Minibinder variants against bacterial ferredoxin

Target, a bacterial ferredoxin: MPYVITEACISVKDKSCVDVCPVDCIYEGADQLYIHPDECIDCGACEPECPVTAIFPEEDVPVQLKSFIGKNKDVFNGENPPGRPTR

Starting binder: PPNPGFSARDILRILERLRRRMAGYPEIARSLSLLARELARHPRMSIDRVVAAAARRDGVPEKVARTTRAMLRRAMQ

Co-folded model of the target and the binder:
């Protein structure tokens, strides 16, 4: 199961998680970073690197944040999908 | 203690589990094997020093070293 970036990333977009992703599947939206659910290899490296603890494996996303599972999936199929992260 | 809460044996078990999970990703699996070898040779070395030593000895790409260090750190939480 892939990892999901949740609410705490909004307006923070720290990007420390990007540096450790071995398949470069973390993308930048206007509001937050997004992990591409089909590209993620489930390695877990990104989770401890997030300074605001925004990243969870899909199966461990807190109940109040479960909508972020769908959000992270849907954004890649929308009109303005996230692009490659800057910096 | 260099790795609080974890013996070298504990960390070697973690590294073997991670290596098997990464069998489809040879660069990551190889890096995990090198970490295990270095730790087995120097069981009181901190994981940061183990990662640095393995990367230096075998020229593991810096990004892969960062990835495998982060994977190990997560597994030790």
């Amino acid at each position: 199961m892939p990892y999901v970036i949740t609410e705490a990333c909004i307006s923070v977009k720290d990007k420390s998680c990007v540096d450790v992703c071995p398949v470069d599947c973390i993308y930048e939206g206007a509001d937050q970073l997004y992990i591409h659910p089909d590209e993620c290899i489930d390695c877990g490296a990104c989770e401890p690197e997030c300074p605001v603890t925004a990243i969870f494996p899909e199966e461990d996303v807190p109940v109040q944040l479960k909508s972020f599972i769908g959000k992270n999936k849907d954004v890649f199929n929308g009109e303005n999908p996230p692009g490659r992260p800057t910096r | 203690p260099p790795n609080p809460g974890f013996s070298a044996r504990d960390i070697l078990r973690i590294l073997e589990r991670l290596r098997r999970r990464m069998a489809g990703y040879p660069e990551i699996a190889r890096s995990l094997s090198l970490l295990a070898r270095e730790l087995a040779r120097h069981p009181r070395m901190s994981i940061d020093r183990v990662v640095a030593a393995a990367a230096r000895r075998d020229g593991v790409p810096e990004k892969v070293a960062r990835t495998t260090r982060a994977m190990l750190r997560r597994a030790m939480q």

All structures and outcomes here, whether gains, losses or ties, are computed estimates rather than measurements.

Trial 1. Changing alanine 70 to glycine, in the binder's helix 4, leaves the ranking about the same. Ala70 rests against the target's Val20, Ala45 and Glu49, whereas glycine only grazes the surface. Binder Arg69 gains a salt bridge with Glu49 and binder Arg73 meets target Pro48, but binder Met22 loses its packing against target Cys43. These shifts may cancel out. The starting design remains the incumbent, the best design so far and the basis for the next trial.

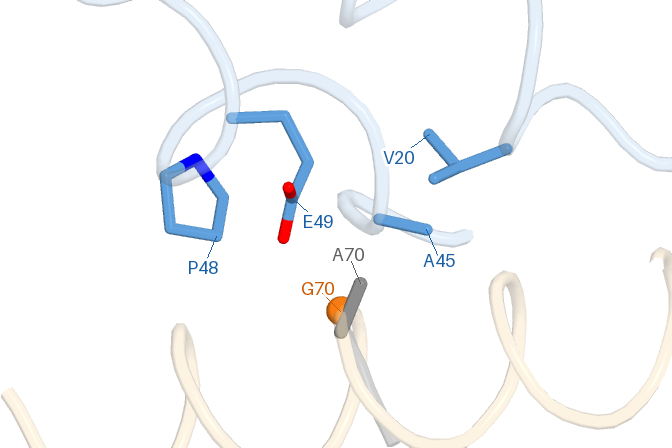
Alanine 70 to glycine, with the old side chain in gray, the new residue in orange and target Val20, Ala45, Pro48 and Glu49 in blue. The close-ups each come from a single predicted structure, whose polar contacts are dashed; the description keeps to bonds found in a majority of the models.

Trial 2. With isoleucine 28 to arginine in helix 2 and alanine 70 to glutamine, the design ranks far worse. The model cannot place it reliably on the target. In the incumbent, Ile28 lies against target Pro22 and Ala70 sits close to the target surface. Either nonpolar contact could suffer from a longer, polar side chain, and the two effects cannot be separated.

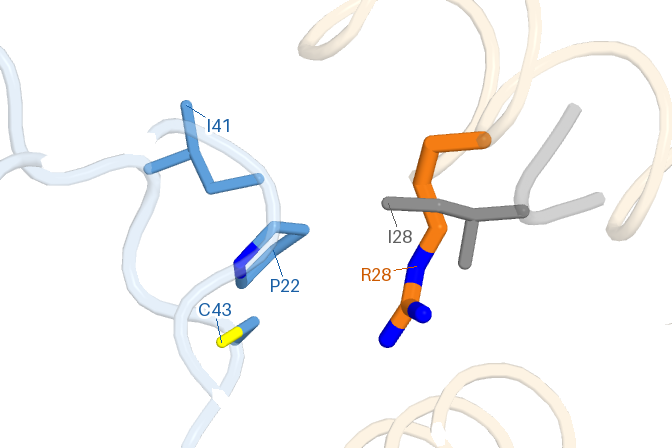
Isoleucine 28 to arginine, with target Pro22, Ile41 and Cys43.

Trial 3. Tyrosine 25 to methionine in a binder loop, together with alanine 70 to tryptophan and methionine 71 to tryptophan in helix 4, makes binding far less likely, by the model. No dependable complex emerges. The incumbent's Tyr25 covers target Ile41, and its Met71 covers target Cys43 and Ala45. Adjacent tryptophans may be too bulky here, though no single substitution can be blamed.

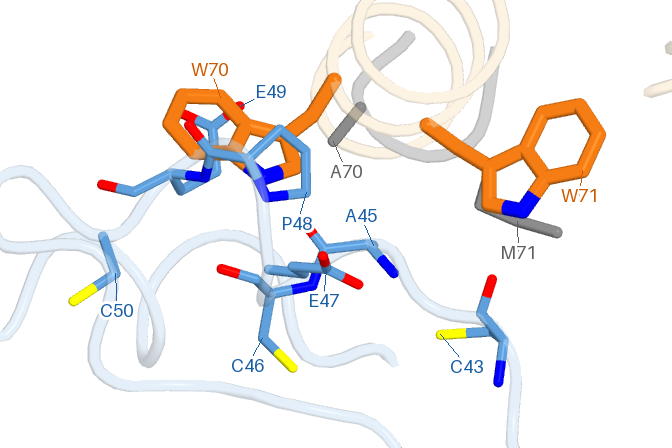
Alanine 70 and methionine 71 to tryptophan, overlaid on the incumbent's pose, with target Cys43, Ala45, Pro48 and Glu49 among the residues drawn.

Trial 4. Alanine 70 to aspartate, on its own, ranks far worse. The binder's position becomes uncertain. Aspartate would bring a negative charge next to target Glu49 and put a water-seeking group where a methyl meets target Val20 and Ala45. Repulsion and crowding are both plausible causes.

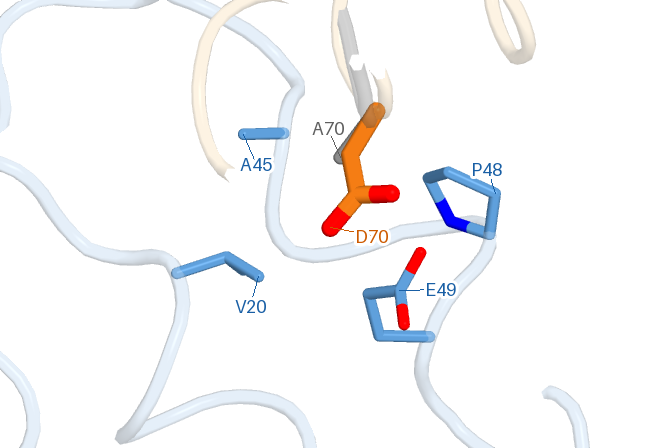
Alanine 70 to aspartate, overlaid on the incumbent's pose, with target Val20, Ala45, Pro48 and Glu49.

Trial 5. A variant combining tyrosine 25 to lysine, arginine 66 to serine and methionine 71 to leucine ranks far worse. It has no well-defined binding mode. Arg66, in the binder's helix 4, only brushes target Asp19 and Val20, so the closer nonpolar contacts of Tyr25 and Met71 seem the likelier losses, but this trial isolates neither.

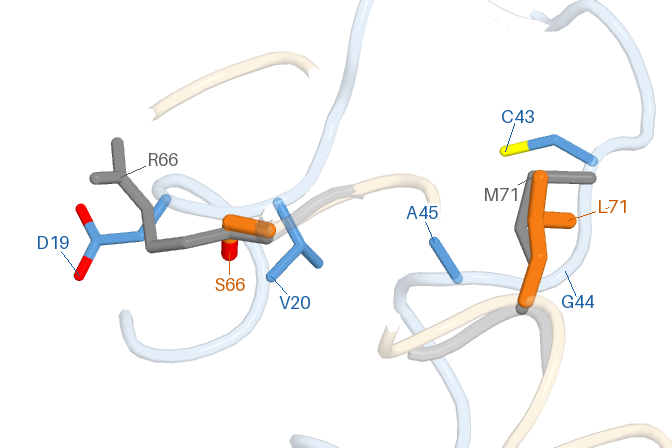
Methionine 71 to leucine and arginine 66 to serine, overlaid on the incumbent's pose, with target Asp19, Val20, Cys43 and Ala45.

Trial 6. Methionine 22 to phenylalanine, in helix 1, gives a design that is more likely to bind, by the model. Methionine packs against target Cys43, while the ring reaches target Ile41 as well. Broader coverage of this nonpolar patch probably explains the gain, even though binder Arg74 stops packing against target Tyr3. This variant becomes the incumbent.

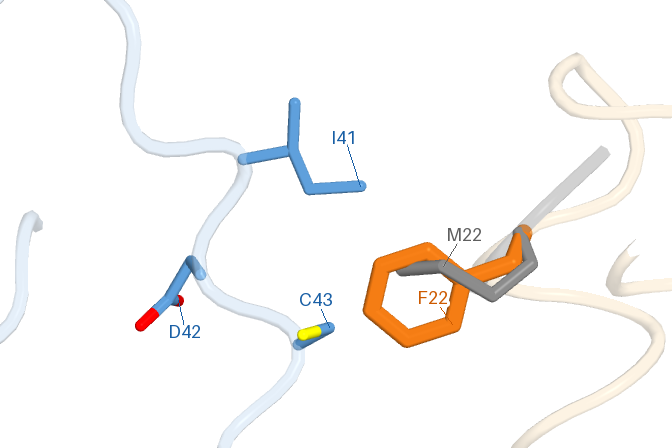
Methionine 22 to phenylalanine, with target Ile41, Asp42 and Cys43.

Trial 7. The substitution arginine 73 to tyrosine, in helix 4, ranks worse. Arginine forms a salt bridge with target Glu49, and the uncharged tyrosine finds no lasting contact. Binder Thr67 gains packing against target Val20, which apparently does not make up for the lost charge pair. Arg73 stays.

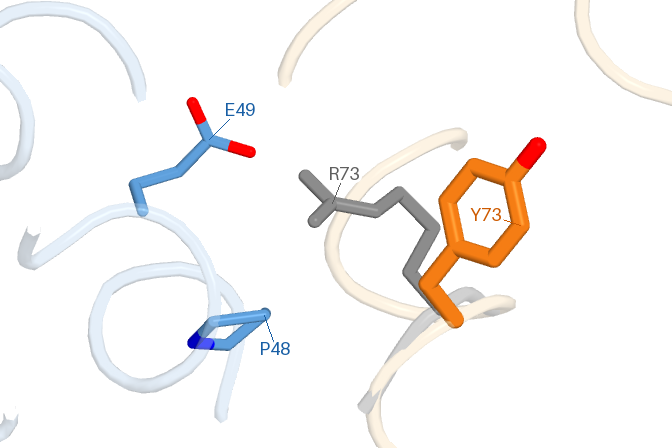
Arginine 73 to tyrosine, with target Pro48 and Glu49.

Trial 8. After phenylalanine 22 to tyrosine, the design is far less likely to bind, by the model. One added hydroxyl leaves it without a reliable placement. Phe22 lies on target Ile41 and Cys43, and methionine also serves at this position, which suggests that the patch accepts nonpolar side chains but has no room or partner for a polar tip.

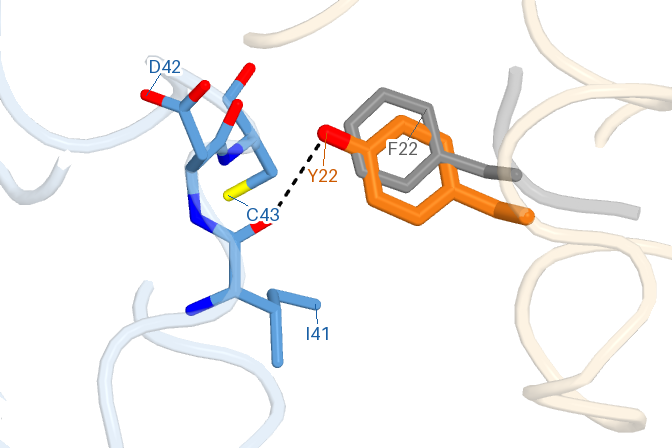
Phenylalanine 22 to tyrosine, with target Ile41, Asp42 and Cys43.

Trial 9. Tyrosine 25 to glutamate ranks far worse. The model settles on no clear arrangement of the chains. The binder's loop gives up the ring that covers target Ile41 and gains a carboxylate, probably a poor match both for that hydrophobic side chain and for an acidic target.

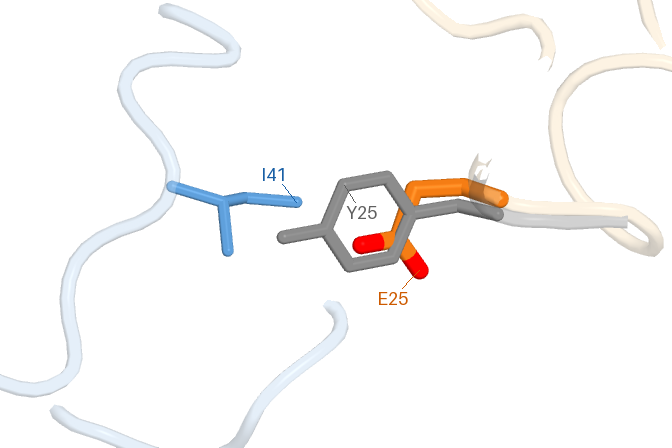
Tyrosine 25 to glutamate, with target Ile41.

Trial 10. Tried alone, methionine 71 to leucine ranks far worse. No trustworthy complex is predicted, although both residues are hydrophobic and similar in size. Shape may be what matters: slender, flexible methionine fits against target Cys43 and Ala45 in a way that branched leucine perhaps cannot.

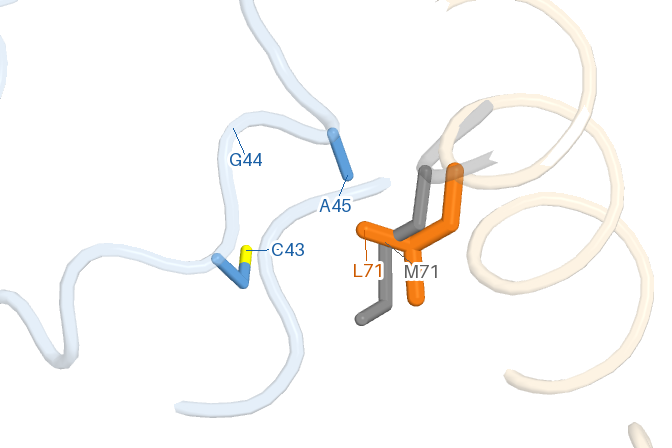
Methionine 71 to leucine, with target Cys43, Gly44 and Ala45.

Trial 11. Together, leucine 18 to glutamate, arginine 66 to leucine and alanine 70 to glycine rank better. Position 18, in helix 1, has no persistent target contact before or after, and position 66 still only skims target Asp19 and Val20. Gly70 trades alanine's packing against target Ala45 and Glu49 for a lighter touch, while binder Arg73 gains a hydrogen bond to the backbone of target Pro48. That bond may help, but the contacts do not show which substitution is responsible. All three pass into the incumbent.

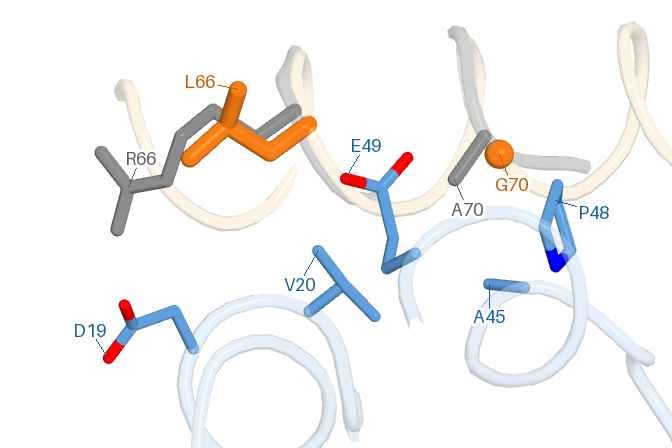
Alanine 70 to glycine and arginine 66 to leucine, with target Asp19, Val20, Ala45, Pro48 and Glu49.

Trial 12. Pairing phenylalanine 22 to methionine with leucine 66 to lysine makes binding more likely, by the model. Met22 keeps the contact with target Cys43 but loses Ile41, and Lys66 only grazes target Asp19 and Val20. Binder Arg21 exchanges a salt bridge with target Asp42 for a hydrogen bond to the Cys43 backbone. Since phenylalanine outranks methionine in trial 6, the gain may reflect a positive charge near Asp19 or the changed background, but neither is tested alone. Both substitutions are kept.

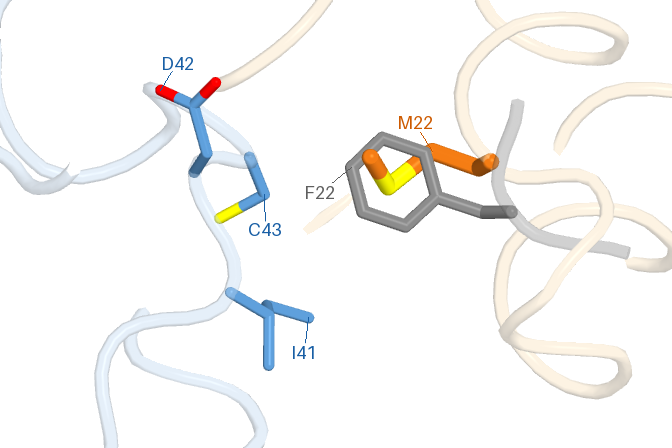
Phenylalanine 22 to methionine, with target Ile41, Asp42 and Cys43.

Trial 13. Threonine 67 to tryptophan, in helix 4, ranks far worse. The binder no longer docks in a definite way. Threonine hydrogen-bonds to the backbone of target Val20 while nestling against target Pro22. A large indole probably cannot reproduce that bond or fit the same space.

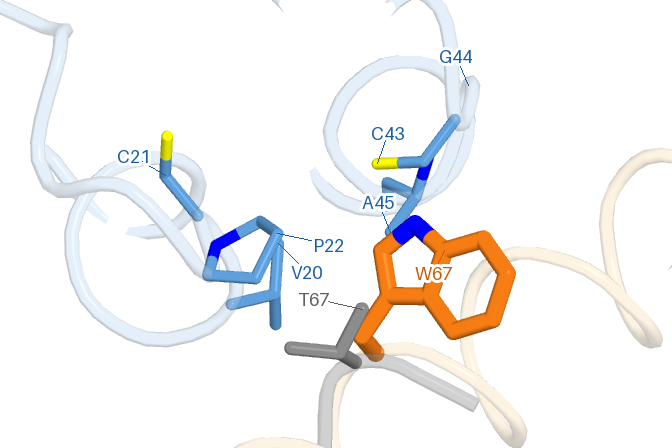
Threonine 67 to tryptophan, overlaid on the incumbent's pose, with target Val20, Cys21, Pro22 and Cys43 among the residues drawn.

Trial 14. With valine 64 to methionine, also in helix 4, the design ranks better. Valine has no consistent contact with the target, whereas the longer methionine reaches target Pro22. Binder Lys63 also gains a hydrogen bond to the backbone of target Asp19. Extra nonpolar cover on the proline ring is a likely reason for the gain, and Met64 joins the incumbent.

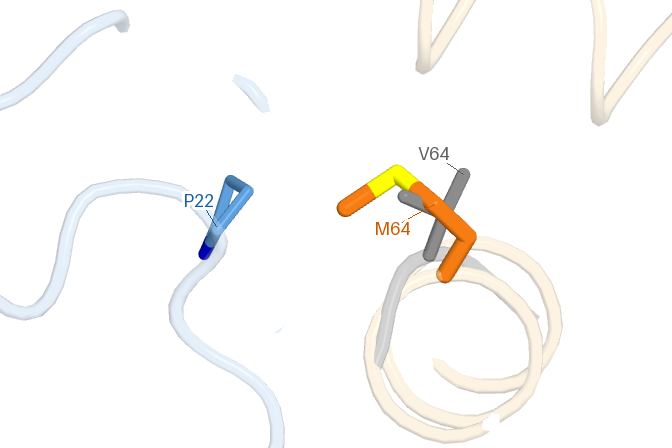
Valine 64 to methionine, with target Pro22.

Trial 15. Glycine 70 to threonine leaves the design far less likely to bind, by the model. Threonine makes more contact than glycine, pressing against target Ala45, Pro48 and Glu49 and hydrogen-bonding to Glu49. Binder Arg74 also gains a hydrogen bond to target Tyr3 and a salt bridge with target Glu47. However, binder Lys63 and Arg73 lose their hydrogen bonds to the target backbone at Asp19 and Pro48, and binder Arg69 loses its salt bridge with Glu49. The branched side chain may nudge helix 4 out of its favored position. Gly70 stays.

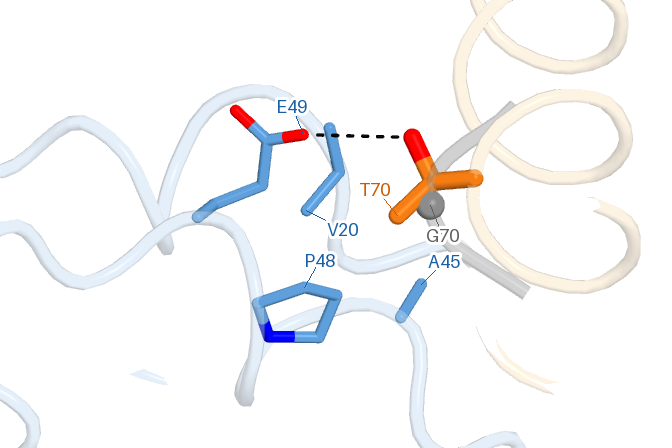
Glycine 70 to threonine, with target Val20, Ala45, Pro48 and Glu49.

Trial 16. Methionine 71 to arginine ranks far worse. The model finds no convincing placement for the binder. Although the target is acidic overall, Met71 sits on its nonpolar Cys43 and Ala45, where a bulky charged group would probably be costly to bury. The incumbent is unchanged.

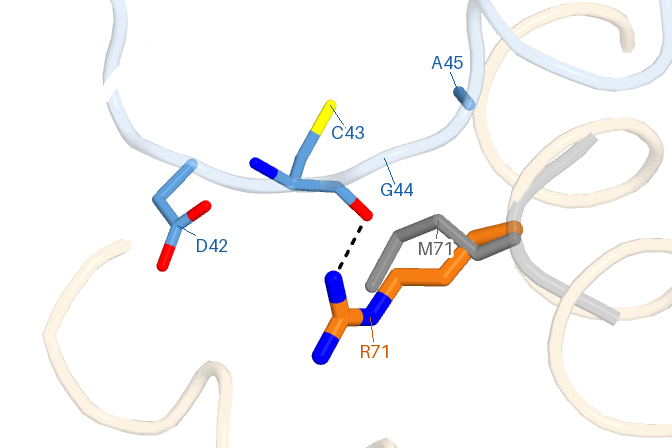
Methionine 71 to arginine, with target Asp42, Cys43, Gly44 and Ala45.

The best design overall comes from trial 14 and ranks far better than the start, from which it differs by Glu18, Met64, Lys66 and Gly70. Its sequence is: PPNPGFSARDILRILERERRRMAGYPEIARSLSLLARELARHPRMSIDRVVAAAARRDGVPEKMAKTTRGMLRRAMQ

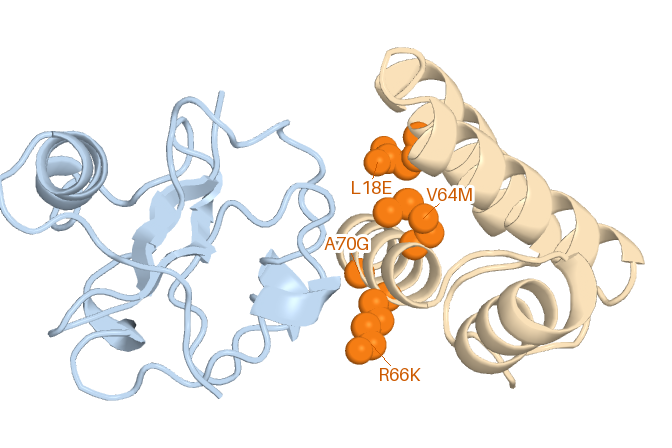
The final complex, with the target in pale blue, the binder in pale orange and the side chains that differ from the start as orange spheres.

The predictions favor a binder whose helix 4 carries most of the interface, with closely fitted side chains over the target's nonpolar patches. Binder Met71 covers target Cys43 and Ala45, while binder Ile28, Met64 and the small Thr67 gather around target Pro22, with Thr67 also bonding to the Val20 backbone. The binder's aromatic Tyr25 covers target Ile41, and its position 22 suits methionine or phenylalanine. Position 70 does best with glycine or alanine.

Around this core, the predictions favor positive side chains facing the target's acids: binder Lys63 pairs with Asp24, and binder Arg69 and Arg73 with Glu49. Binder Arg21, Lys63 and Arg73 also hydrogen-bond to the target backbone, though of these charged residues only Arg73 is tested directly. The substitutions to avoid, by the model, are residues larger than alanine at 70, leucine or arginine at 71, tryptophan at 67, tyrosine at 22 or 73, and glutamate at 25.